The target is NusB from Planctomycetota, a bacterial transcription antitermination protein. The site is a mostly helical surface where aromatic and aliphatic side chains lie among polar and charged ones, and the binder is a 74-residue minibinder.

Target sequence: MTRRSRAREVALQVLYQSEVNPGTVATDIESFLVGRLRVAPLVDFARLLVAGVDTHCGELDKLLDARSENWRLSRMAATDRAVLRIALFELLHTDVPGPVAVDEAIQLARRYGSEASSRFVSGILGKLLADRDAAIILSPDA

Starting binder sequence: SLAEELLDMVRDNFEILVYWIPGTADAEKLKKLLDEFKEVLAKAKTDEEKRKLKDEQVALMHKVFEEHYPRKRQ

Modelled complex:
């Protein structure tokens, strides 16, 4: 596991905890990030992911629901939902290469979910990456 | 090995879940589940069986954790 993969894993753990326990507070989140990652660049990356998902949750969830066809976001396992939110945030709001974000998400889904989770995550994110790349091709500088 | 990797995944889940539980009762239950998983994993004969056991163990630990916060499912 790379050091950034570890930061993504810790961010997933915070997002899962925050969804399960609405009473989770920012100071406990910060203590958790620092305690698990220790190294400032990794803590910063995990904090970016947690804050980014929280800030953009409405946009992310709308896009995920549109690609989930027969599955409602609300019926997914909480860990699969957190994985999808992290990966989509990376695809839309960071300079992380799309294939890296997707591969990392598949690995997280297998670790914190199941083999079925990893296939499900792969299918949704593959569609989202293709849609993003098509929108980039249609950008205003054409 | 695969067995060592799967145990690390389950241990990571255990450590995270225990961190967020303020009391000891559900932490002790999660610890017992981890210890039982080590024994069950050692008896598994195929890689497919080991992966299935890991998936089941992770789901069980998450259920224990989520039962600690029952209002999540309002």
């Amino acid at each position: 596991m790379t050091r950034r993969s570890r930061a993504r894993e810790v961010a997933l753990q915070v997002l899962y905890q925050s969804e399960v326990n609405p009473g989770t507070v920012a100071t406990d989140i910060e203590s958790f990030l620092v305690g698990r990652l220790r190294v400032a660049p990794l803590v910063d990356f995990a904090r970016l992911l947690v804050a980014g998902v929280d800030t953009h949750c409405g946009e992310l969830d709308k896009l995920l629901d549109a690609r989930s066809e027969n599955w409602r976001l609300s019926r997914m396992a909480a860990t699969d939902r957190a994985v999808l939110r992290i990966a989509l945030f990376e695809l839309l709001h960071t300079d992380v290469p799309g294939p890296v974000a997707v591969d990392e998400a598949i690995q997280l889904a297998r670790r914190y979910g199941s083999e079925a989770s990893s296939r499900f995550v792969s299918g949704i994110l593959g569609k989202l990456l293709a849609d993003r790349d098509a929108a980039i091709i249609l950008s205003p500088d054409a | 090995s695969l067995a060592e990797e799967l145990l690390d995944m389950v241990r990571d889940n255990f450590e995270i879940l225990v961190y967020w539980i303020p009391g000891t009762a559900d932490a002790e239950k999660l610890k017992k589940l981890l210890d039982e998983f080590k024994e069950v994993l050692a008896k598994a004969k195929t890689d497919e069986e080991k992966r299935k056991l890991k998936d089941e163990q992770v789901a069980l630990m998450h259920k224990v954790f989520e039962e600690h916060y029952p209002r999540k499912r309002q």

All structures and outcomes here are computed predictions, and no binding has been measured. Each mutant is compared with the parent sequence, meaning the best design up to that point.

## F65W

Binder Phe65, in helix 3, rests against target Tyr16, Gln17 and Val20. What does the larger ring of F65W do?

Predicted affinity falls sharply. Tryptophan touches the same residues, but binder Glu66 loses its packing against target Tyr16 and Val20, suggesting that the bulkier ring disturbs its neighbor.

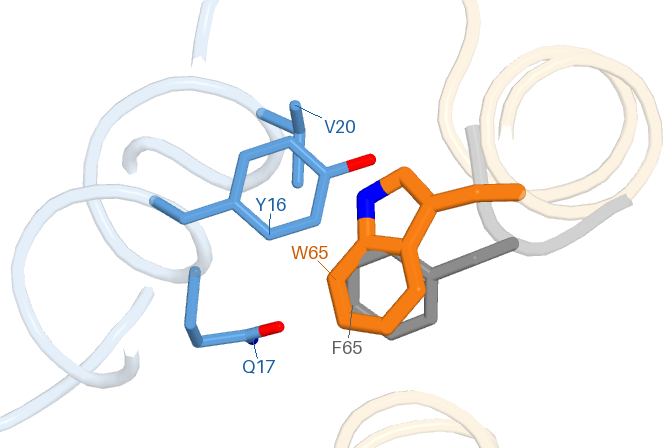
F65W, with the old side chain gray, the new one orange, and target Tyr16, Gln17 and Val20 blue. Dashes in these pictures mark polar contacts in a single prediction; only those that persist from model to model count as bonds in the text.

## E66W

Next door, binder Glu66 hydrogen-bonds to target Tyr16 and lies against both it and Val20. How does E66W fare?

It is predicted to weaken binding greatly. The binder cannot be placed reliably, so the new contacts are unknown, but losing the carboxylate as a hydrogen-bond acceptor is a plausible cost.

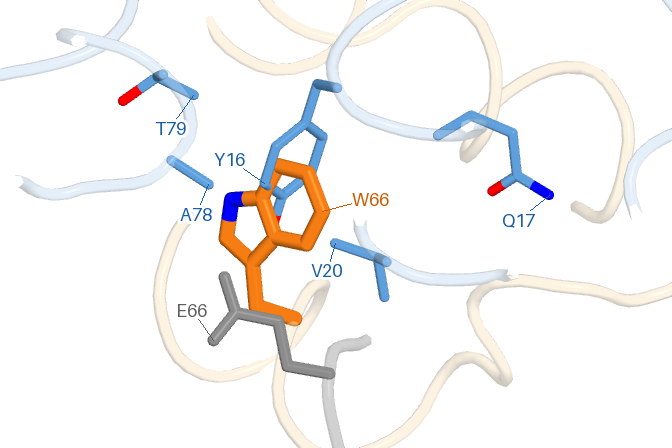
E66W laid onto the parent's pose, near target Tyr16, Val20 and Thr79.

## K54Y

Binder Lys54, in helix 3, hydrogen-bonds to the backbone of target Arg110 and Gly113. What follows from K54Y?

Predicted affinity falls steeply, and the pose becomes uncertain. Lysine's flexible chain and amine can serve several backbone carbonyls, which a rigid phenol probably cannot.

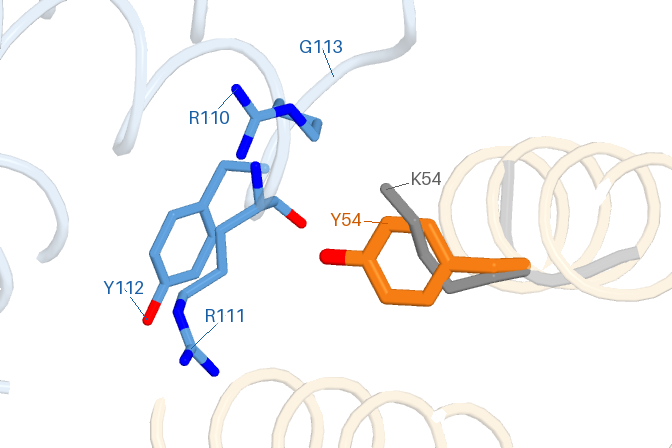
K54Y laid onto the parent's pose, beside target Arg110 through Gly113.

## W20Y

In helix 1, binder Trp20 spans target Gln17, Thr24, Asp28 and Phe32. What happens when W20Y supplies a smaller aromatic?

The edit is predicted to weaken binding severely. No dependable pose emerges; tyrosine may cover too little of this broad patch.

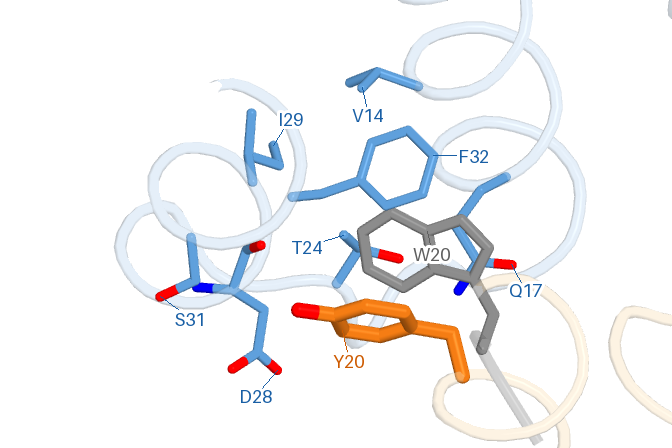
W20Y laid onto the parent's pose, with target Gln17, Thr24, Asp28 and Phe32.

## W20Q

Much of that patch under binder Trp20 is polar. What, then, of the amide in W20Q?

Predicted affinity again falls a long way, with no clear placement. Together, the two replacements suggest that the indole's wide face matters more than added polarity.

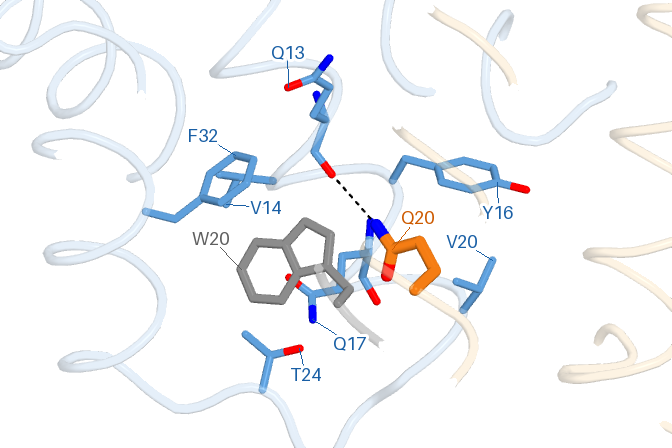
W20Q among target residues including Gln17, Thr24 and Phe32.

## D55Q

Binder Asp55, in helix 3, sits against Ser114 in a target loop. How does the longer, neutral side chain of D55Q do?

Predicted binding is far weaker, and the binder's position is unresolved. The modest original contact does not explain so large a loss.

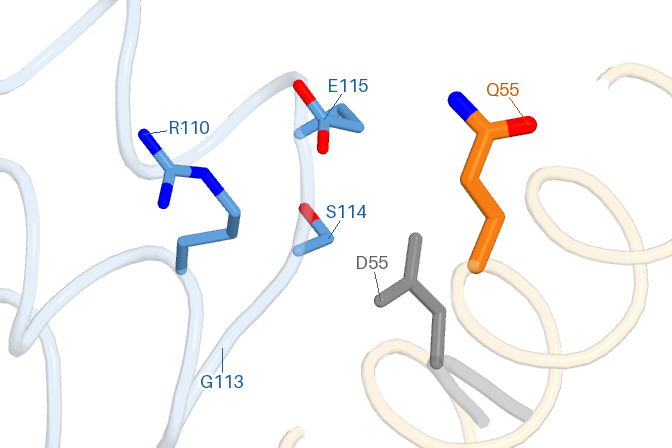
D55Q laid onto the parent's pose, near target Ser114 and Glu115.

## Y69R

Binder Tyr69, in a loop, covers target Val20 and Asn21. What comes of trading its ring for a charge with Y69R?

A large fall in predicted affinity follows, without a trustworthy pose. Valine's nonpolar surface probably suits a ring better than a flexible, charged chain.

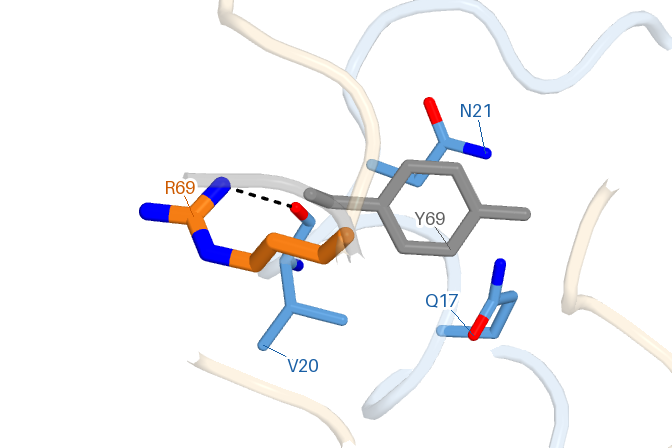
Y69R beside target Gln17, Val20 and Asn21.

## M9Q

Binder Met9, in helix 1, lies along target Arg111. What is the effect of M9Q, similar in length but polar?

It is predicted to weaken binding markedly, leaving the pose in doubt. Methionine may give the arginine's hydrocarbon stem a nonpolar partner that glutamine cannot match.

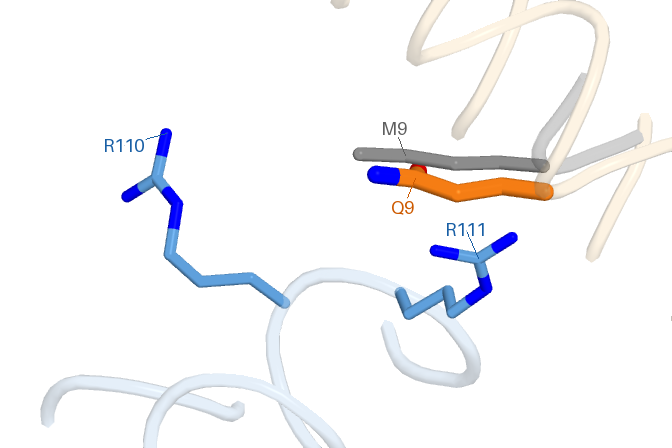
M9Q next to target Arg110 and Arg111.

## E66D

Binder Glu66 reaches target Tyr16 and Val20. What if E66D keeps its charge but removes one carbon?

Predicted affinity falls heavily, and no reliable arrangement is found. Taken with E66W, this suggests that the hydrogen bond to Tyr16 needs both an acceptor and sufficient reach.

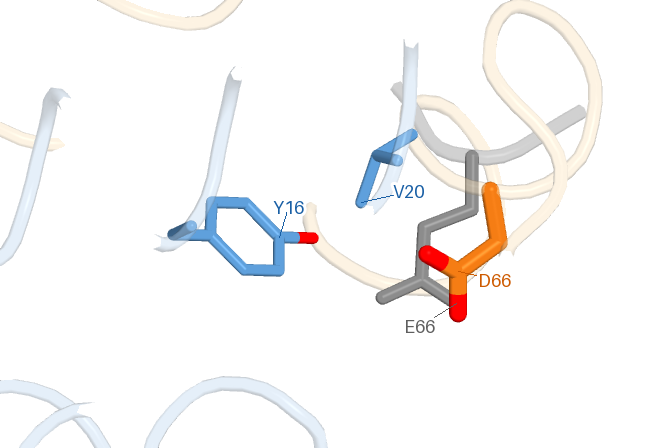
E66D laid onto the parent's pose, with target Tyr16 and Val20.

## D12N

Binder Asp12, in helix 1, forms a salt bridge with target Arg111 but sits near the like charge of target Glu9. Which way does neutralizing it with D12N tip the balance?

Toward much weaker predicted binding, with an uncertain pose. The salt bridge is probably worth more than relief from the repulsion.

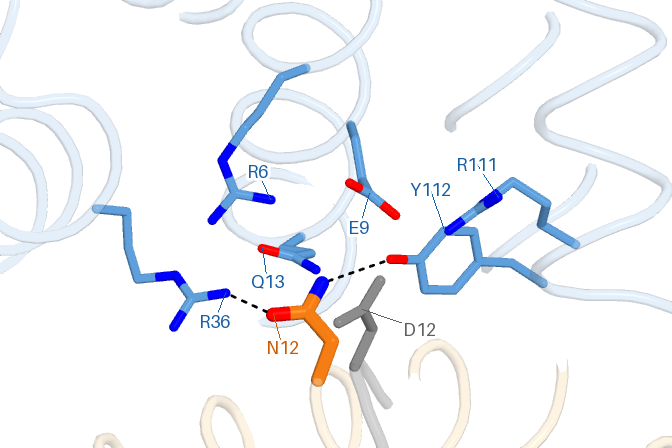
D12N among target residues including Glu9, Arg111 and Tyr112.

## D55F

Back at binder Asp55, beside target Ser114, what does the hydrophobic ring of D55F bring?

Predicted affinity falls. The binder adopts a different pose, with Phe55 against target Gln17, Thr24, Asp28 and Phe32 and a backbone hydrogen bond to Gln17. Binder Trp20 occupies that patch in the parent sequence, so the site may attract aromatic rings.

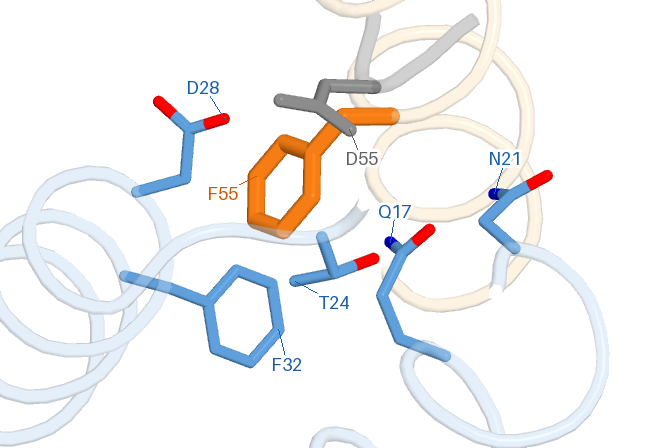
D55F with the old binder laid onto the new pose, near target Gln17, Thr24, Asp28 and Phe32.

## D55E

D55E keeps the charge of binder Asp55 next to target Ser114 and adds a carbon. How does this mutant compare?

It is predicted to weaken binding drastically and cannot be positioned with confidence. Charge alone is apparently not enough; as with glutamine, a longer flexible chain may sit poorly here.

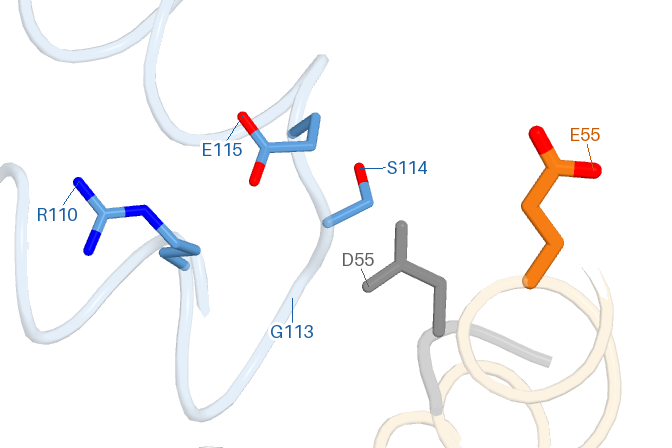
D55E laid onto the parent's pose, near target Gly113, Ser114 and Glu115.

## F65Y

Binder Phe65 meets target Tyr16, Gln17 and Val20 with a plain ring. What happens when F65Y adds a hydroxyl?

Predicted affinity rises, and F65Y joins the parent sequence. Tyr65 stays against Tyr16 and Val20 and now hydrogen-bonds to Gln17. The gain likely comes from giving that amide a partner without the width of tryptophan.

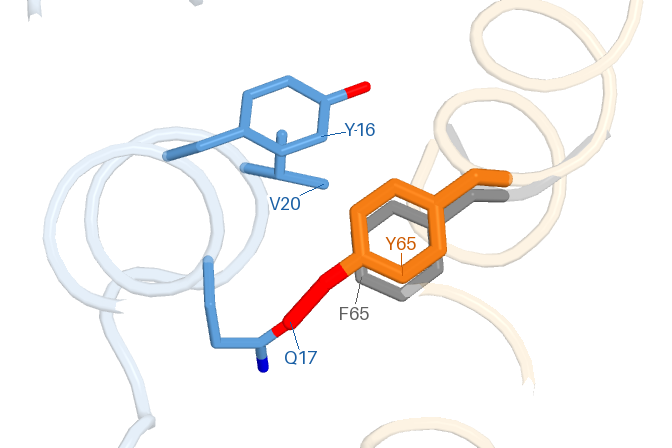
F65Y with target Tyr16, Gln17 and Val20.

## I16F

In the parent sequence carrying F65Y, binder Ile16 of helix 1 touches target Gln13, Tyr16 and Tyr112. How does I16F fare among them?

This edit is predicted to strengthen binding and is carried forward. Phe16 keeps the same partners, and its ring may fit the tyrosines more fully.

Contacts also shift elsewhere, so the gain may not be purely local. Binder Leu17 now meets target Tyr16, and binder Glu5 forms a salt bridge with target Arg110, although binder Arg51 also nears that positive charge. Binder Asp12 loses its contact with target Tyr112, and binder Glu15 its salt bridge with target Arg36.

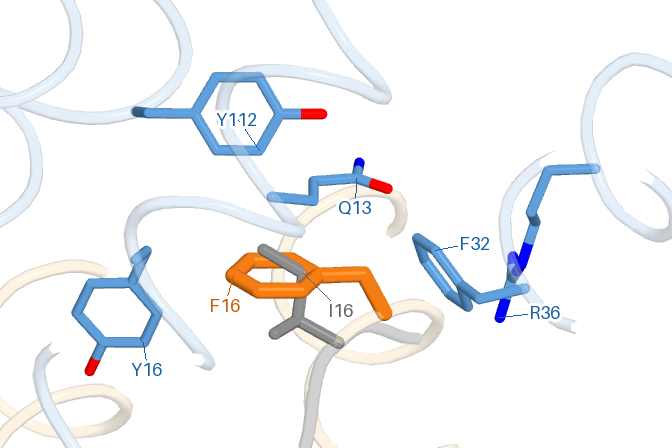
I16F among target residues including Gln13, Tyr16 and Tyr112.

## V58I

Binder Val58, in helix 3, only grazes target Arg111, Tyr112 and Gly113. What does the extra carbon of V58I do?

Predicted affinity rises, so the parent sequence takes this edit too. Ile58 still just brushes those residues, while target Arg110 loses both its salt bridge with binder Glu5 and its closeness to binder Arg51. These contacts offer no clear explanation for the gain.

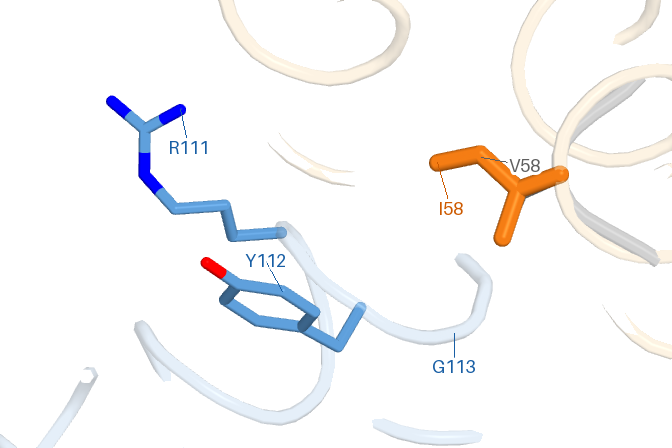
V58I beside target Arg111, Tyr112 and Gly113.

## D55Y

Binder Asp55 now touches target Ser114 and hydrogen-bonds to the backbone of target Glu115. What results from D55Y?

Predicted affinity is essentially unchanged, and the parent sequence keeps aspartate. Tyr55 lies across target Gly113, Ser114 and Glu115, while binder Lys54 loses its hydrogen bond to Gly113 and binder His62 its contact with target Thr79. Gains and losses may cancel. The earlier edits at this position had a different parent, so the tolerance need not be special to tyrosine.

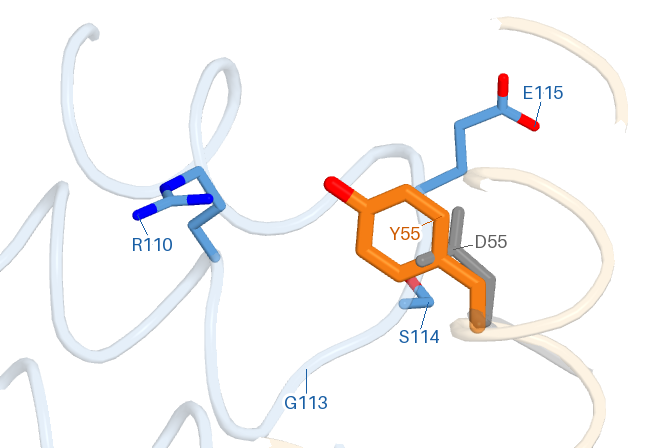
D55Y with target Arg110, Gly113, Ser114 and Glu115.

## What this target wants

The best design overall is I16F/V58I/F65Y, with a confidently modelled interface and predicted binding far stronger than at the start.

Final binder sequence: SLAEELLDMVRDNFEFLVYWIPGTADAEKLKKLLDEFKEVLAKAKTDEEKRKLKDEQIALMHKVYEEHYPRKRQ

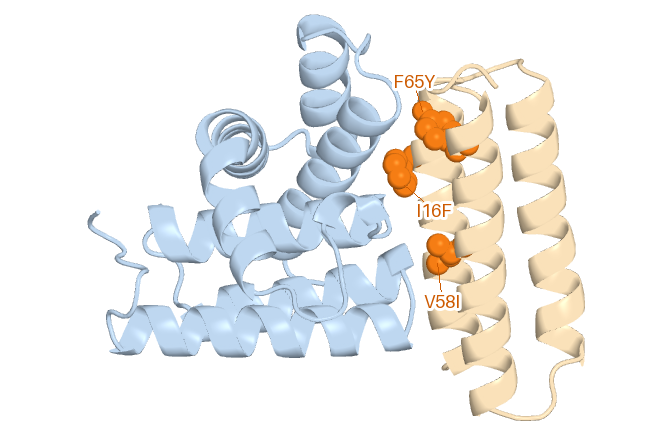
The final complex, with the target pale blue, the binder pale orange and the side chains of I16F/V58I/F65Y as orange spheres.

The predictions favor aromatic rings matched to each patch. On binder helix 1, these are Phe16 against target Tyr16 and Tyr112, and the broad Trp20 over target Gln17, Thr24, Asp28 and Phe32. Around target Val20, they are binder Tyr69 and Tyr65, the latter also hydrogen-bonding to target Gln17. Nonpolar chains are favored at binder Met9 and Ile58. Binder Tyr19 and His62 also touch the target, but no edit tests them.

The favored polar contacts seem to depend on reach and charge: binder Glu66 to target Tyr16, binder Asp12 to target Arg111, and binder Lys54 to the target backbone at Arg110 and Gly113. Binder position 55 suits aspartate, with tyrosine comparable in the final design.

The predictions argue against shrinking binder Trp20, widening position 65 to tryptophan, neutralizing Asp12, replacing Lys54 or Glu66 with a ring, or putting flexible polar chains at 9 and 69. Glutamine and phenylalanine are disfavored at 55, and even the charge-preserving edits D55E and E66D carry a large predicted cost.